The target is the OCT domain of the GTPase Obg from Mesomycoplasma hyopneumoniae. The site spans a sheet of charged and hydrophobic side chains, its edge strand, and neighbouring helices and loops.

Target sequence: IEFNLKAPFLIKSRNNGFFEITGELIQKIIQKIPLNSQENILRFNAKVKKIGLWDELIKKGIKPGDLVRIYEFEFHWN

Starting minibinder, 79 residues: MNMQFRRTGGGNYAKDYEFLYRIDAKGGPERISADELRRAIRITERFLREMPDASPRHRRELRNDLRYFRRALRRKLAQ

Predicted complex (target, then binder):
């Protein structure tokens, strides 16, 4: 089965250190890996790191303390 | 690595977030229909009502969005 990566994620930089993330691939990852346990958070982190999401946030200027929202989930960047 | 994810609100909001995101892709509130603006307003009002525990920065942006959508709707209806 071929996997299509043409639009994996989209980052919207908002004011005051607030970043919103959406996209077909991110939605699929969250559906398969519910962010409800430390184990699943580690799995989610590994997957999104591999597709470059964290690197793109860094390129867009994210700093410690900034807020990230992925659909209904949010966390502060460290 | 210590990521502390918080789930905000008690519902499933993915389609609502995607609708609001697509407004930006369509060129912003001035480029969508009055019906689409009414839907954006209803969604944003729902988020504010149902997510009291969302971070203050997020809630401030929701209030700003609501003000912007309402202004855009008023302008569209005045034409």
């Amino acid at each position: 089965i071929e996997f299509n990566l043409k639009a994996p994620f989209l980052i919207k930089s908002r004011n005051n250190g607030f970043f919103e993330i959406t996209g077909e691939l991110i939605q699929k990852i969250i559906q398969k890996i519910p962010l409800n346990s430390q184990e699943n958070i580690l799995r989610f982190n590994a997957k999104v790191k591999k597709i470059g999401l964290w690197d793109e946030l860094i390129k867009k200027g994210i700093k410690p303390g900034d807020l990230v929202r992925i659909y209904e989930f949010e966390f502060h960047w460290n | 690595m210590n990521m502390q994810f918080r789930r905000t609100g008690g519902g499933n909001y993915a389609k609502d977030y995607e609708f609001l995101y697509r407004i930006d892709a369509k060129g912003g509130p001035e480029r969508i229909s009055a019906d689409e603006l009414r839907r954006a307003i209803r969604i944003t009002e729902r988020f504010l009502r149902e997510m009291p525990d969302a971070s203050p920065r997020h809630r401030r942006e929701l209030r700003n969005d609501l003000r912007y959508f309402r202004r855009a709707l008023r302008r569209k209806l005045a034409q």

All structures and outcomes here are computed predictions, not measurements. Each step changes the template, meaning the best design so far.

Binder Phe5 rests against target Leu35, Ile41, Phe44 and Phe75, while binder Thr8 hydrogen-bonds to target Arg69 and Glu72. Is binding lost with F5I/T8I?

Prediction: No, there is a large gain, and this becomes the template. Ile5 trades target Phe44 for Phe73; Ile8 keeps only the backbone-to-backbone hydrogen bond. Isoleucine favours extended backbones, which may suit pairing with the edge strand.

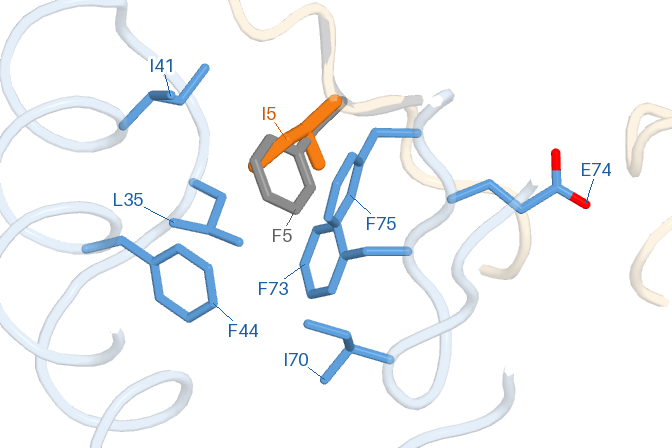
F5I, with the old side chain gray, the new one orange, and target residues including Leu35, Phe73 and Phe75 blue. Only one of the repeated predictions is pictured each time, with dashes for its possible hydrogen bonds; the text follows the consensus of the predictions, so the two can differ.

Binder Tyr21 touches target Leu10, and binder Arg57 bonds to the backbone of target Asn16 and Gly17. Is Y21V/R57Q neutral for binding?

Prediction: No, it's beneficial, and both changes carry forward. Val21 meets target Thr22, and Gln57 retains the Asn16 bond. These contacts don't explain the gain.

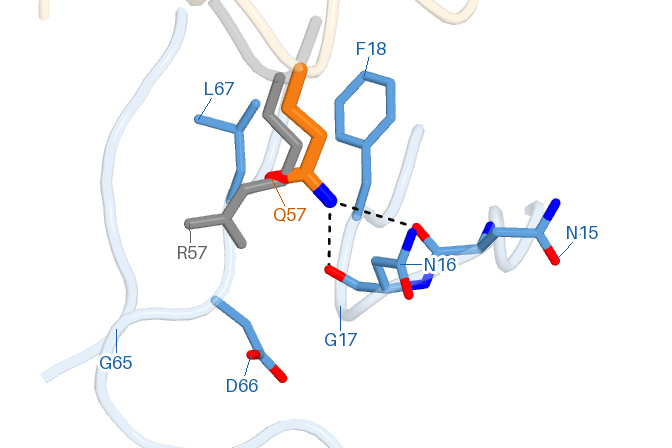
R57Q beside target Asn16, Gly17 and Leu67.

Binder Met3 nestles among target Ile41, Phe44, Asn45, Trp54 and Phe75. Binder Arg22 has no steady partner, and binder Glu61 salt-bridges target Arg14. What verdict would you give M3F/R22E/E61I?

Prediction: Neutral; binding is flat and the template stays. Phe3 shifts toward target Trp77 and Asn78, while Ile61 lies against target Arg14 and Phe18. New packing may offset the lost bridge.

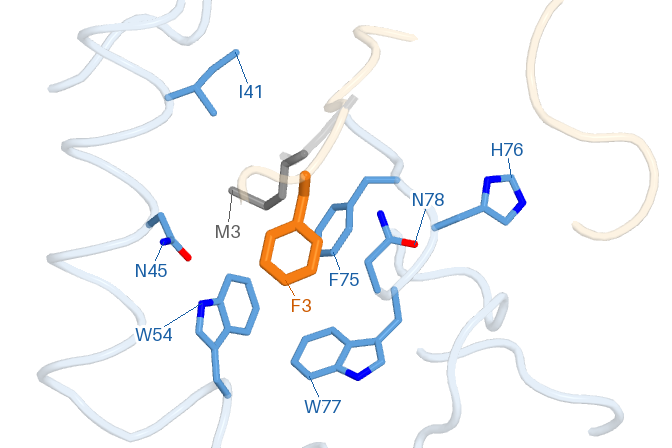
M3F near target Trp54, Phe75 and Trp77.

Binder Met3 occupies that same patch, and binder Ile8 lies across target Glu72 and Glu74. Is binding lost with M3Y/I8H?

Prediction: Yes, it declines sharply, so neither is kept. His8 gains a hydrogen bond to Glu74, but Tyr3 leaves the target's helices, possibly sacrificing hydrophobic burial.

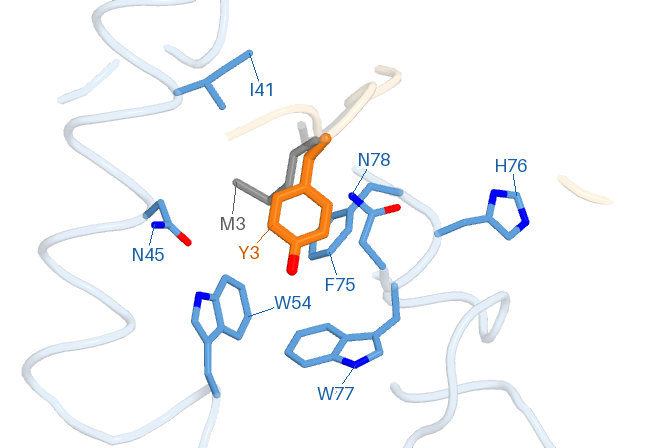
M3Y near target Phe75, Trp77 and Asn78.

Binder Glu18 has no steady contact, while binder Glu61 touches target Arg14 and Phe18. Is E18D/E61M neutral for binding?

Prediction: Yes, and the template stands. Asp18 hydrogen-bonds to target Gln27 and Tyr71, perhaps balancing the salt bridge that Met61 cannot make.

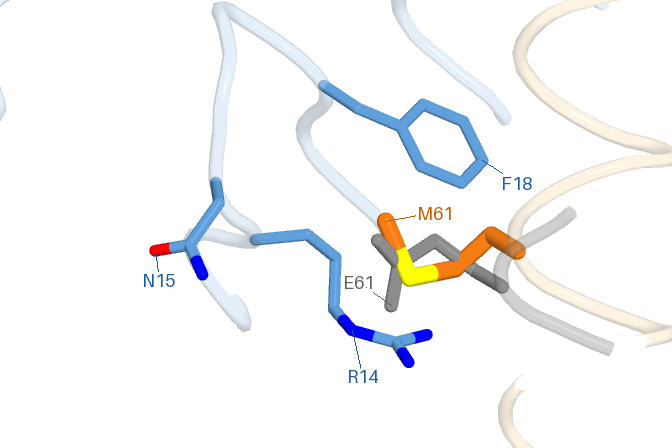
E61M beside target Arg14 and Phe18.

Binder Tyr17 hydrogen-bonds to target Arg69 and binder Gln57 to target Asn16; binder Glu18 remains unpartnered. What's your verdict on Y17F/E18D/Q57L?

Prediction: Favourable; binding rises slightly, giving a new template. Phe17 retains packing against target Arg69 and Tyr71, Asp18 bonds to target Gln27 and Tyr71, and Leu57 meets target Phe18. The additions may just outweigh the lost hydrogen bonds.

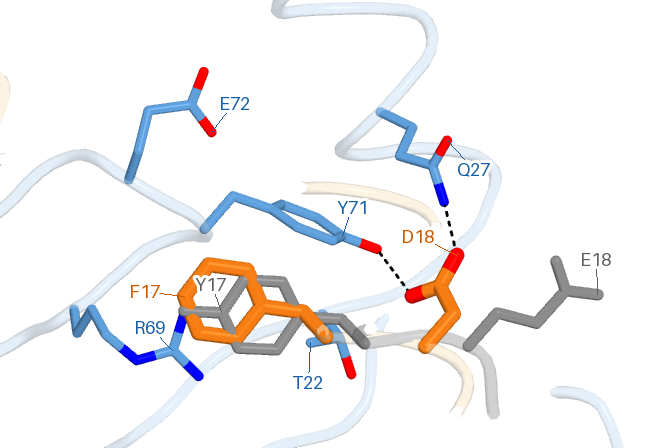
Y17F/E18D beside target Gln27, Arg69 and Tyr71.

Binder Gln4 grazes target Glu74 and Phe75, and binder Asp18 holds target Gln27 and Tyr71. Binder Glu61 now bonds to target Asn16 as well as Arg14. Is binding lost with Q4E/D18L/E61Q?

Prediction: Yes, it falls steeply, and the changes are dropped. The binder cannot be placed reliably, so contacts offer no explanation.

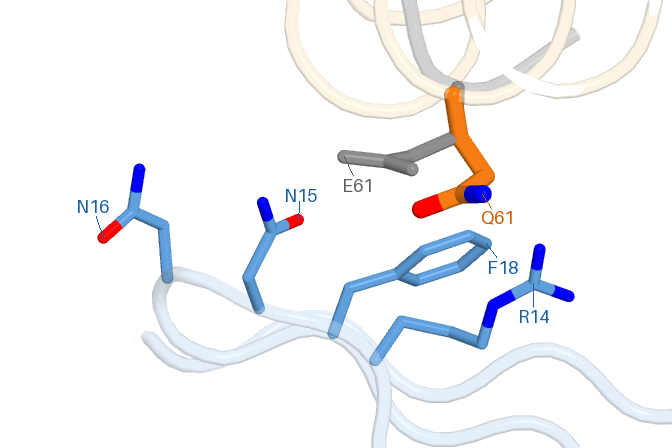
E61Q with target Arg14, Asn16 and Phe18.

Binder His58 hydrogen-bonds to target Glu74 and, like binder Glu61, touches target Phe18. Is H58Y/E61F neutral for binding?

Prediction: No, it's detrimental; the template stays. Both new rings reach Phe18, but the old polar bonds disappear, as does binder Asp65's bridge to target Arg14. Packing alone apparently fails to compensate.

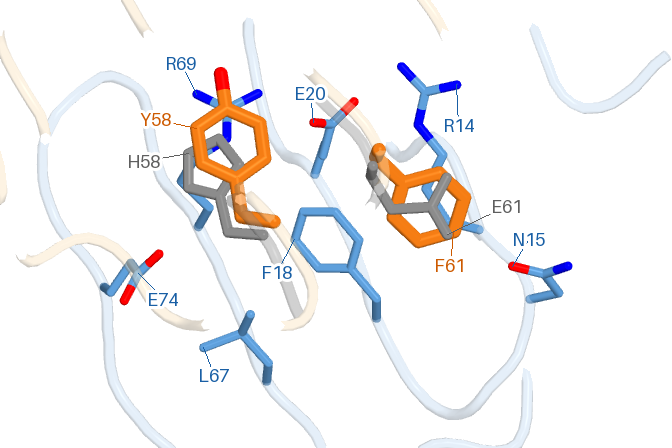
H58Y/E61F near target Arg14, Phe18 and Arg69.

Binder Phe17 and Asp18 both lean on target Tyr71, while binder Glu61 pairs with target Arg14. How would you judge F17W/D18N/E61M?

Prediction: Unfavourable; binding goes down and nothing is kept. Trp17 preserves the packing partners and Asn18 the hydrogen bonds, but Met61 loses the bonds to target Arg14 and Asn16. Since E61M was tolerated earlier, the cause is uncertain.

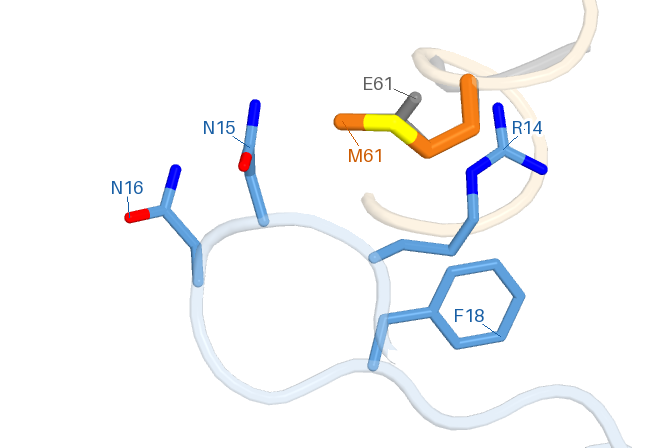
E61M with target Arg14, Asn16 and Phe18.

Binder Asp24 and Glu61 salt-bridge target Lys12 and Arg14 respectively; binder Phe47 has no lasting target contact. Is binding lost with D24L/F47L/E61I?

Prediction: Yes, heavily, so the template holds. Leu24 only brushes the target, and both bridges vanish. Lost charge pairing is a plausible cause, though Leu47 might also disturb the binder's fold.

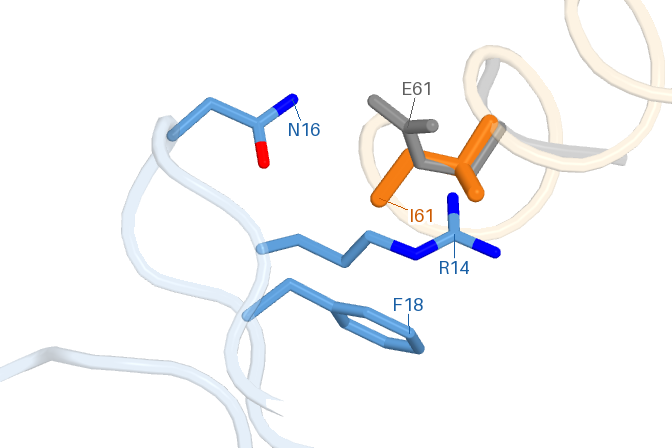
E61I beside target Arg14 and Phe18.

Binder Met3 touches target Ile41 and its neighbours, binder Ala14 sits against target Gln27 and Tyr71, and binder Asp24 pairs with target Lys12. Is M3F/A14L/D24L neutral for binding?

Prediction: No, it's strongly detrimental and is discarded. Phe3 loses Ile41, Leu14 trades Gln27 for target Gln31, and Leu24 finds no steady partner. Binder Asp18 also loses its Tyr71 bond, suggesting crowding by Leu14.

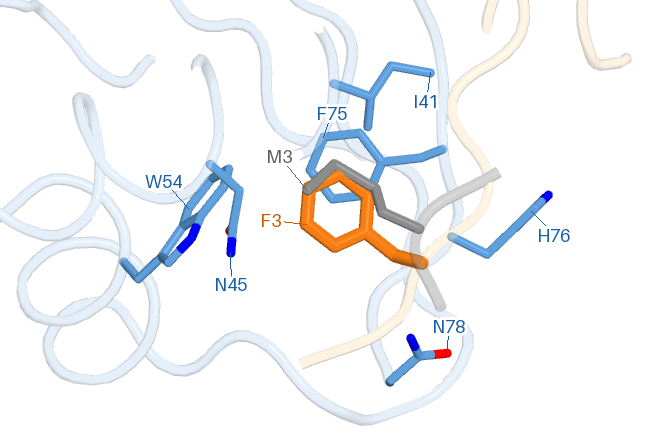
M3F among target Asn45, Trp54 and Phe75.

Binder Ile8 pairs with target Glu72, binder Ala14 touches target Gln27 and Tyr71, and binder Arg60 skims target Asn16. What verdict would you give I8Y/A14T/R60G?

Prediction: Unfavourable; binding drops sharply and the template remains. Tyr8 adds contacts with target Arg69 and Tyr71, Thr14 loses Tyr71, and Gly60 has no steady contact. The ring may displace neighbours, or glycine may loosen its helix.

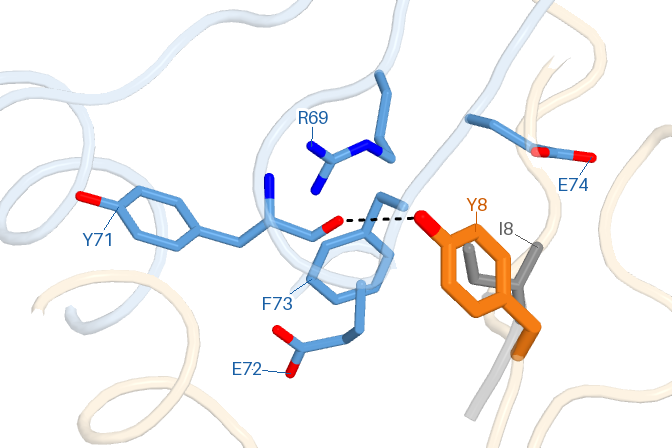
I8Y beside target Arg69, Glu72 and Glu74.

Binder Met1 touches target Asn45, and binder Ile5 sits among target Leu35, Ile41, Phe73 and Phe75. Is binding lost with M1N/I5M?

Prediction: No, it's preserved, though the template is unchanged. Asn1 makes only glancing contact. Met5 keeps those partners except Ile41, which apparently suffices.

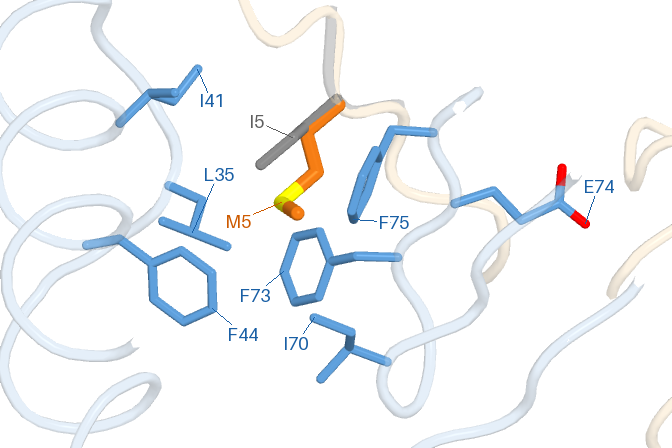
I5M among target Leu35, Phe73 and Phe75.

Next to binder Ile5 in its hydrophobic patch, binder Arg6 holds target Glu74 through a backbone hydrogen bond and a salt bridge. Is I5H/R6H neutral for binding?

Prediction: No, it's highly detrimental and is set aside. No dependable bound arrangement emerges. Histidine may be too polar for the patch and too weakly charged to replace arginine.

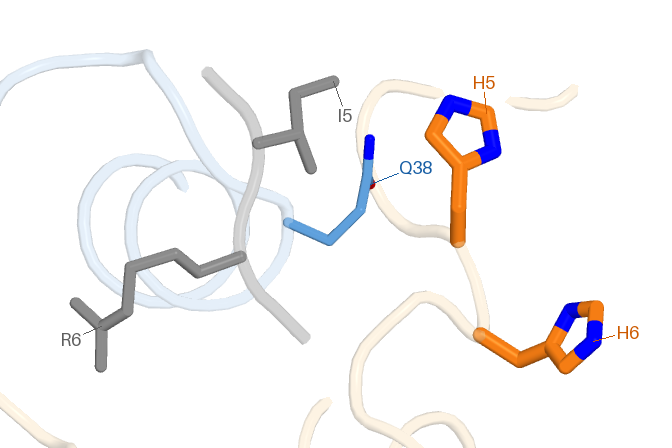
I5H/R6H with target Gln38, the old binder overlaid on the new pose.

Binder Ile5 fills the same patch, while binder Ser55 touches target Leu67 and hydrogen-bonds to target Glu74. What's your verdict on I5M/S55D?

Prediction: Neutral; binding is flat, and neither change is adopted. Met5 swaps target Ile41 for Phe44, and Asp55 moves its side-chain bond to target His76. These look like even trades.

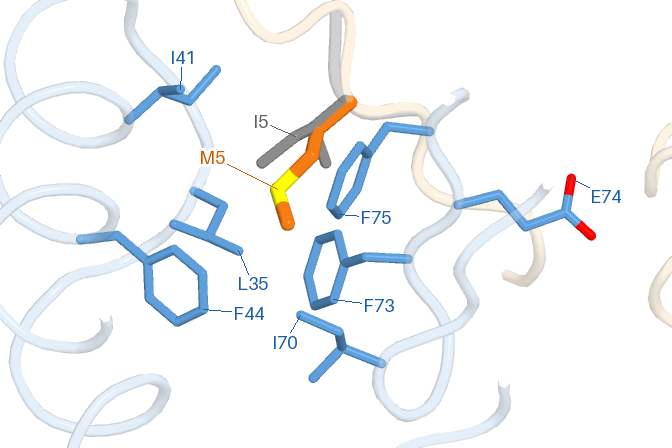
I5M near target Leu35, Phe44 and Phe75.

Binder Phe17 covers target Arg69 and Tyr71, and binder Asp18 bonds to target Gln27 and Tyr71. Is binding lost with F17V/D18S?

Prediction: No, it's preserved, and the template stays. Val17 touches target Thr22 and Tyr71, while Ser18 has no steady partner, suggesting that Asp18's bonds are dispensable here.

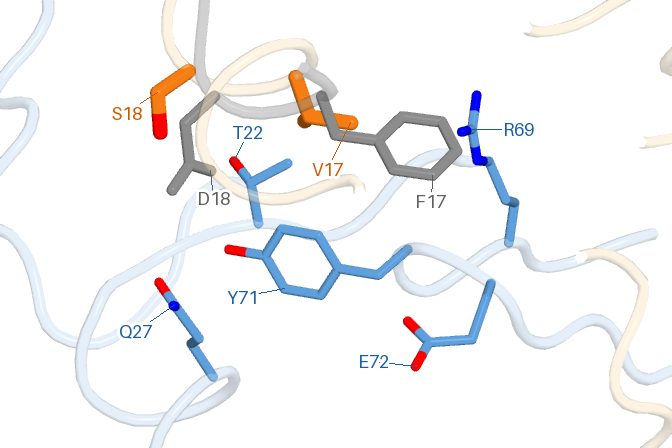
F17V/D18S near target Thr22, Gln27 and Tyr71.

The best design carries F5I/T8I/Y17F/E18D/Y21V/R57L. Its interface is confidently modelled, and it is predicted to bind far better than the start.

Final sequence: MNMQIRRIGGGNYAKDFDFLVRIDAKGGPERISADELRRAIRITERFLREMPDASPLHRRELRNDLRYFRRALRRKLAQ

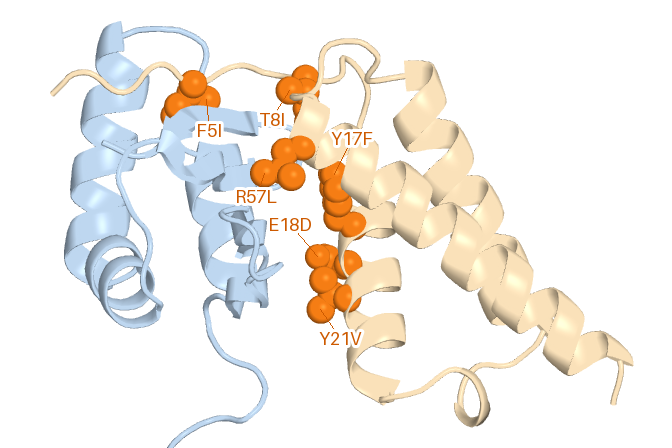
The final complex, with the target pale blue, the binder pale orange and side chains that differ from the start as orange spheres.

The predictions favour an extended binder segment whose Arg6 and Ile8 backbones pair with target Glu74 and Glu72, while binder Met3 and Ile5 cover the hydrophobic patch around target Phe75. Methionine also serves at binder position 5. Designs with histidine at 5 and 6, or a ring at 8, fare much worse.

On the binder's helices, they favour a small Ala14, hydrophobic side chains at 17, 21 and 57, and acids at 24, 61 and 65 facing target Lys12 and Arg14. Binder Asp18 and Glu61 are replaceable in some combinations. Avoid enlarging Ala14, putting leucine at 24, or installing large aromatics at both 58 and 61. Because the changes come in groups, each single-position preference remains an inference.